Reading a nanobody interface on a PadR regulator

The binder covers a patch of helices, loops and strands on a PadR family transcriptional regulator from Oscillospiraceae. This surface mixes exposed tyrosines with acidic and basic side chains.

The target sequence is: MAIDTFKKGSIEMLTLLIMRETDIYGYQLVHLLKERSKGIITVQEGSLYPLLYRMVDAGYISGRDETVETKFGRRRTRVVYYMEPKGILRLEQLEKEYYEVQEGIENVFRYSQEHRSESSGWTGG

The starting binder, a nanobody numbered sequentially along its chain, is: EVQLVESGGGLVQPGGSLRLSCAASGFDIEYDNMSWVRQAPGKGLEWVSYILGIDGDINYADSVKGRFTISRDNSKNTLYLQMNSLRAEDTASYYCARSRGPRNRYGVWGQGTLVTVSS

Predicted complex (target, then binder):
């Protein structure tokens, strides 16, 4: 499995996880992913838009225009995204797949550990 | 644990002012969207205002626009609502909440603080 493919599937899942708790706008998602992963998961803003667009097209989320006021008093429109019922089902599927892969990886690690007795490191002799 | 604790409510005369505070813990309000909502006695929830995470873009319900000001102090992790020109119809329990938008899905909110506007 290519690392980029694994990371991309994880970002969709994490986006839906965040959206289970709050509606978001695109720029905000970049910061939330970074902060909630304690800096480990970072995405470029330019790569985030294609993901959100695909999720809207698939019916997992929807965008809504909101008129807001900046701290300097200017009005602007923001697209705010919220999760659709189909997105909840998608999240469940992605979580199941993620944990199945994690279980498989752990089984391989455990097998390797159990069959590599020389890794104990205590044998002074 | 995520917690929101409102304070600053009380009894005030019509035309008066109050400043509500919402101390957040367990998350950084800078990155999340925050809202004020209120519930008048015997009535449903009414959205009052929100502030968007990161940018601090804001919006208000028409009933409070021009009289109420939402703000936050990220260094104290605290949300504020400055209420001026208070009216009897502003009497309500005021809650802060994480989340916003037309769907108004609030995952976490506080116990509320009572504001009574009465002569």

All structures and binding effects here are computed, not measured. Each candidate is built from the baseline, the best design so far, and compared with it.

The binder with I54→V, in CDR2, should bind about as avidly as the baseline. Isoleucine rests against target Y27 and H31, and the shorter valine against Q28 and H31, apparently an even trade. I54 stays.

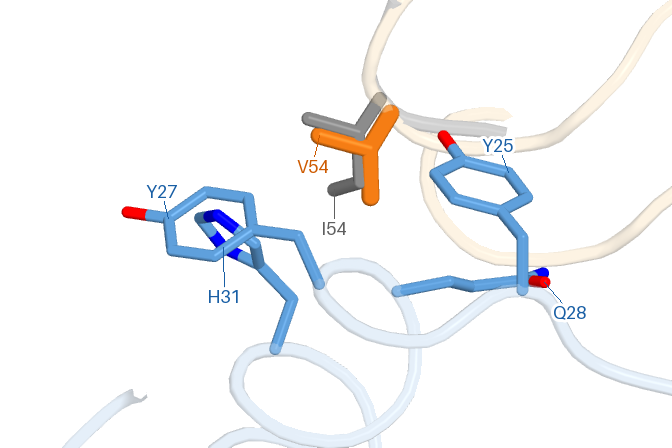
I54→V near target Y27, Q28 and H31, with the old side chain gray, the new one orange and target residues blue. In every panel, a dashed line is a polar contact in that particular model; the text counts only contacts that most of the models share.

The S99→R form is predicted to grip more tightly. This CDR3 serine only grazes target E21, T22 and D23, whereas arginine hydrogen-bonds to Y25 and forms a salt bridge with E66. Other contacts shift, but the long cationic side chain plausibly helps by reaching an acidic partner. R99 joins the baseline.

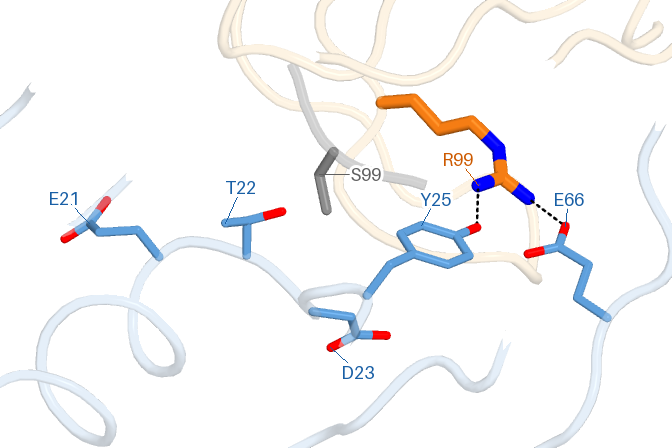
S99→R near target D23, Y25 and E66.

For this binder, L52→Y with R99→V is expected to hinder binding severely. No reliable pose emerges. L52 in CDR2 normally lies against target Y25, where tyrosine may be too bulky, and valine cannot make R99's polar bonds. Either could be responsible, and neither is kept.

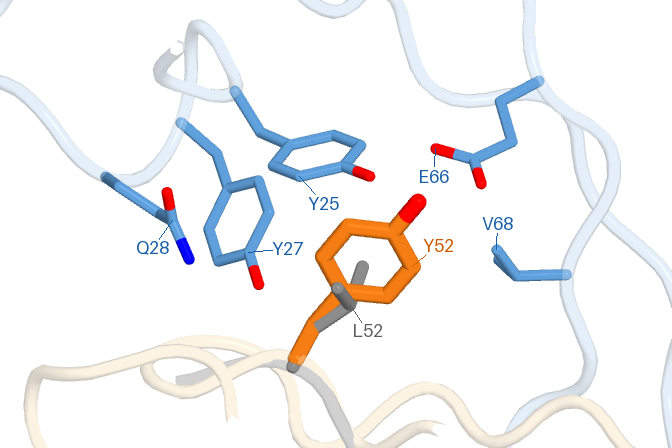
L52→Y near target Y25 and Y27, with the variant overlaid on the earlier pose.

The Y31→G variant's predicted affinity sinks below the baseline. The CDR1 tyrosine leans on target H31 and E35, while glycine merely brushes H31 and L32. Losing the ring probably leaves this helix less well covered, so Y31 stays.

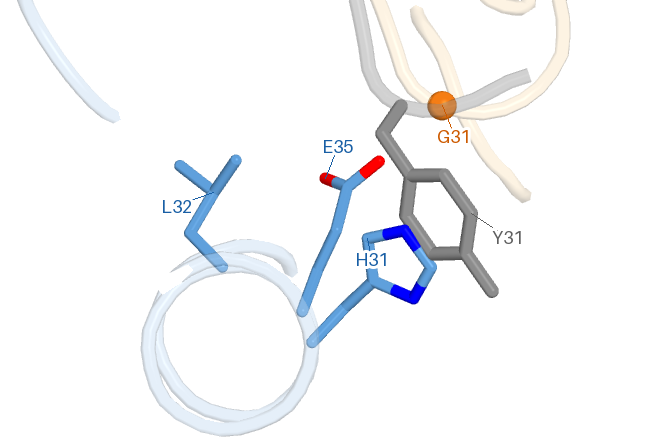
Y31→G near target H31, L32 and E35.

The binder with Y50→Q should bind far less avidly. In CDR2, Y50 hydrogen-bonds to target E66 and packs against V68. Glutamine can donate hydrogen bonds but lacks the rigid ring, which may explain why no dependable pose is found. Y50 stays.

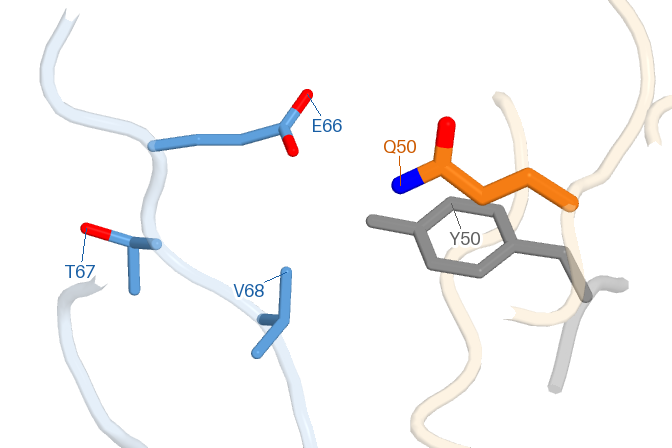
Y50→Q near target E66 and V68.

The Y31→D, R100→N form is predicted to grip much less tightly, and its placement is uncertain. Aspartate would put negative charge near target E35 in place of a ring. Asparagine shortens a CDR3 residue that lies along target T22 and shares a backbone hydrogen bond with D23. The effects cannot be separated, and both replacements are dropped.

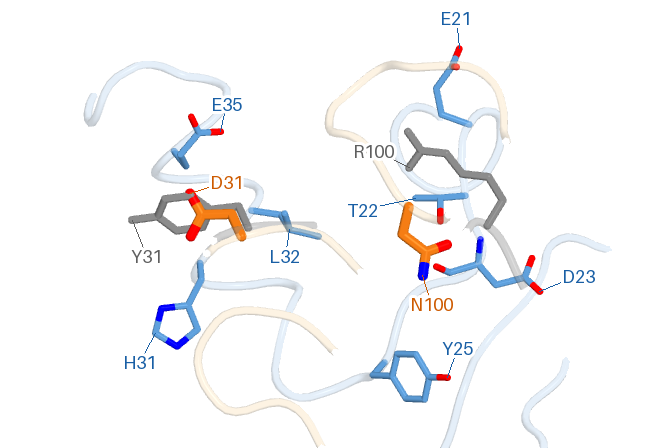
Y31→D and R100→N near target T22, D23, H31 and E35, overlaid on the earlier pose.

For this binder, I58→T with P102→G is predicted to help binding greatly. In CDR2, threonine keeps the backbone hydrogen bond to target E69 but loses isoleucine's packing there. In CDR3, both proline and glycine hardly meet the target. These contacts do not explain the gain, though glycine may let the loop relax. Both replacements enter the baseline.

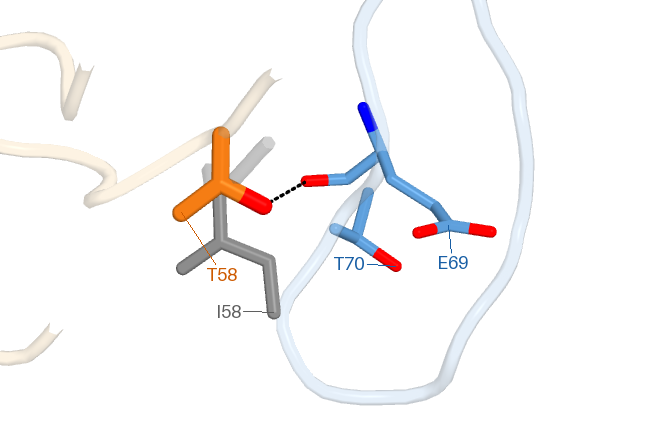
I58→T near target E69 and T70.

The G53→V, T58→N variant's computed affinity falls far below the baseline, with no trustworthy pose. Both CDR2 positions normally bond through their backbones, G53 to target Y25 and T58 to E69. A branched valine might crowd the loop, but asparagine may also contribute. Neither is kept.

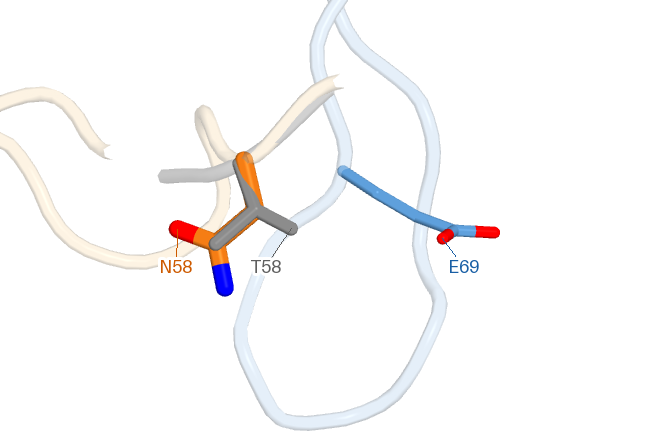
T58→N near target E69, with the variant overlaid on the earlier pose.

The binder with D57→Q should bind far less avidly. This CDR2 aspartate touches target V68 and forms salt bridges with R76 and R78. Neutral glutamine yields no convincing pose, suggesting that the charge matters. D57 stays.

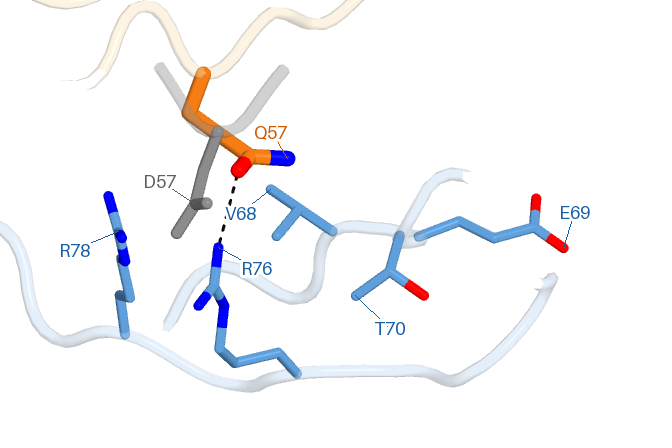
D57→Q near target V68, R76 and R78.

The L52→I, R100→K form is predicted to grip far less tightly. Isoleucine still contacts target Y25 and adds V68. Lysine preserves a hydrogen bond to the backbone of target R20 but loses the backbone pairing with D23. That loss may matter, although new contacts appear elsewhere and neither replacement is isolated. Both are discarded.

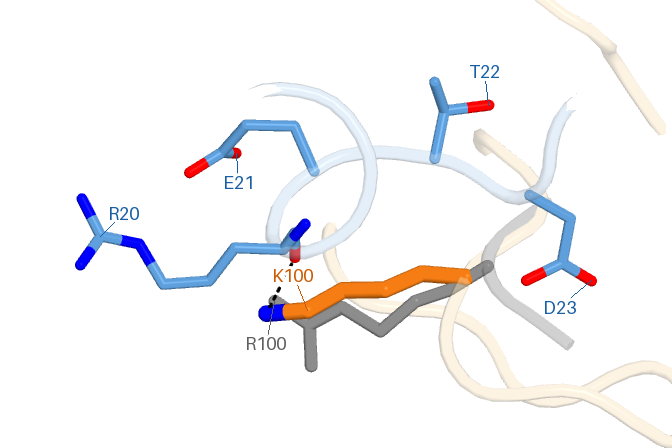
R100→K near target R20, T22 and D23.

For this binder, D32→Y in CDR1 is expected to help binding. Aspartate forms a salt bridge with target R36. Tyrosine instead hydrogen-bonds to R36 and nestles against T22 and L32, while binder R100 gains packing against target R20 and E21. The added coverage seems to outweigh the lost charge pair. Y32 joins the baseline.

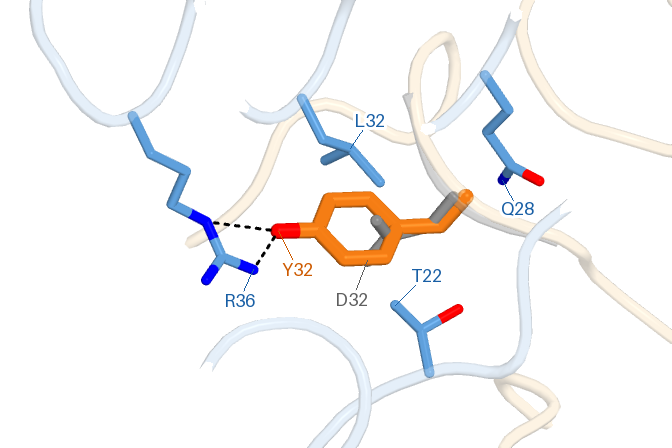
D32→Y near target T22, L32 and R36.

The G101→A variant's affinity is predicted to drop below the baseline. This CDR3 glycine skims target D23 and Y82. Alanine packs against Y82, but binder Y32 loses contact with target L32, as does binder R100 with target R20. The added methyl may displace the loop, and G101 stays.

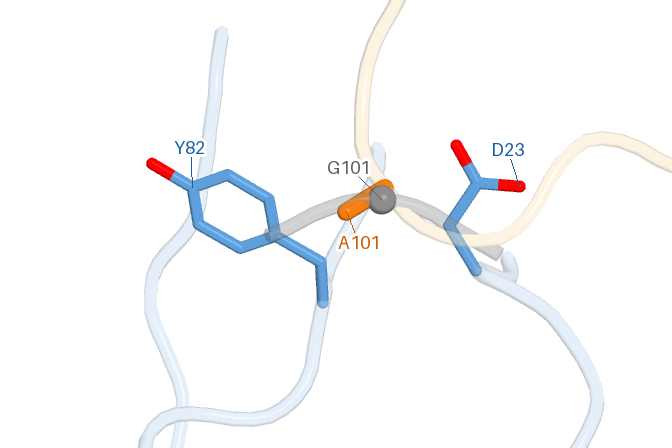
G101→A near target D23 and Y82.

The binder with Y32→A and G102→A should bind far less avidly. A32 makes no lasting contact, giving up target T22, L32 and R36. A102 gains a backbone hydrogen bond to target D23 and touches V80, while binder N33 loses its bonds to D23. The missing ring is a plausible cause, though not an isolated one. Neither replacement is kept.

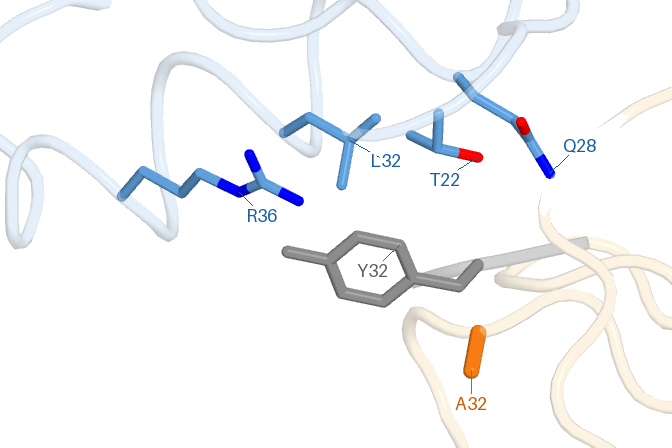
Y32→A near target T22, L32 and R36.

The Y50→M, D57→W form is predicted to grip much less tightly. Methionine retains contact with target V68 but loses the hydrogen bond to E66. Tryptophan spreads over target V68, E69, T70, R76 and R78 without aspartate's salt bridges, and binder D55 loses its bridge to R76. Broader packing apparently cannot repay the polar losses, so both are dropped.

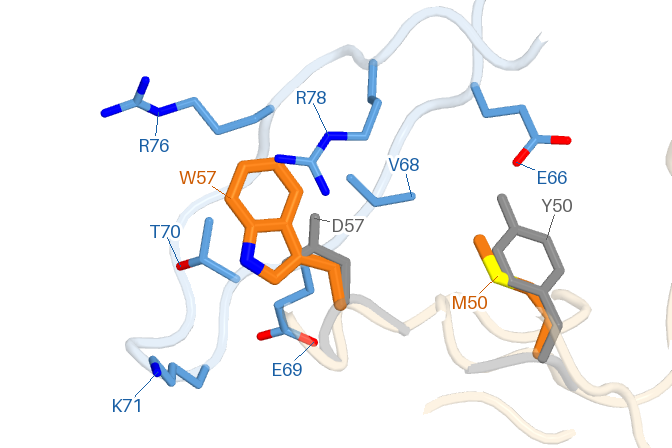
Y50→M and D57→W near target E66, V68, R76 and R78.

For this binder, D57→R is expected to hinder binding severely. It puts positive charge where aspartate pairs with target R76 and R78, and no reliable pose results. Likely repulsion fits the earlier evidence that this site prefers an acid. D57 stays.

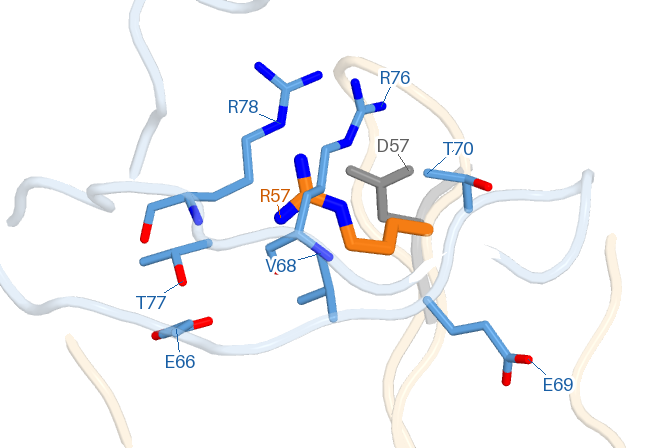
D57→R near target R76 and R78, overlaid on the earlier pose.

The Y32→D, R99→N variant's predicted affinity sinks far below the baseline. Aspartate gives up tyrosine's contacts and this time finds no stable partner. R99 by now forms salt bridges with target D23 and E66, whereas asparagine just grazes T22. Both losses probably count, and neither replacement is kept.

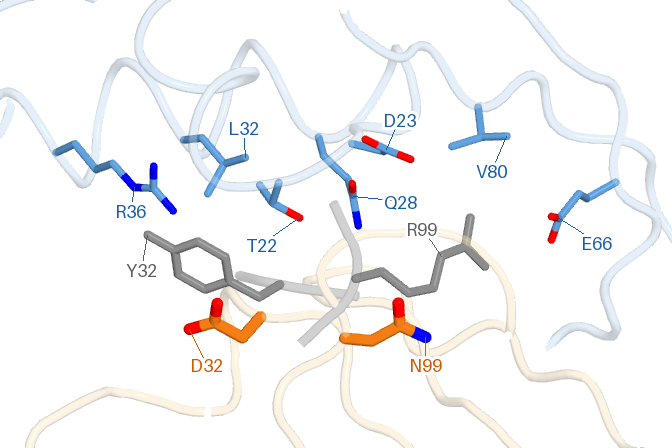
Y32→D and R99→N near target T22, D23, R36 and E66.

The best design carries D32→Y, I58→T, S99→R and P102→G. It is predicted to bind far better than the start, with a confidently modelled interface.

Its sequence is: EVQLVESGGGLVQPGGSLRLSCAASGFDIEYYNMSWVRQAPGKGLEWVSYILGIDGDTNYADSVKGRFTISRDNSKNTLYLQMNSLRAEDTASYYCARRRGGRNRYGVWGQGTLVTVSS

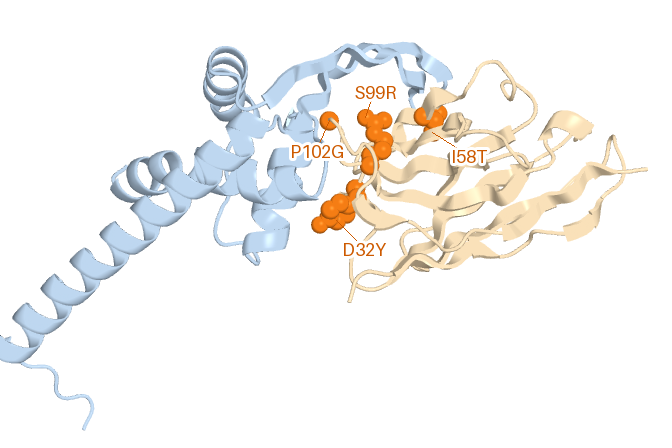
The final complex, with the target pale blue, the binder pale orange and side chains that differ from the start as orange spheres.

The predictions favor matching charges at separate parts of this target. Binder D57, alongside D55, faces target R76 and R78, while binder R99 reaches target D23 and E66. They also favor tyrosines at binder position 31 against the target's H31 helix, at 32 between target T22, L32 and R36, and at 50 over target E66 and V68.

Binder position 54 accepts isoleucine or valine, and 101 prefers glycine to alanine. T58 and G102 are supported only as a pair, while the case for L52, G53 and R100 rests on combined replacements. The models argue against removing the acid at 57, stripping away the tyrosine rings, or assuming that extra packing makes up for lost polar bonds.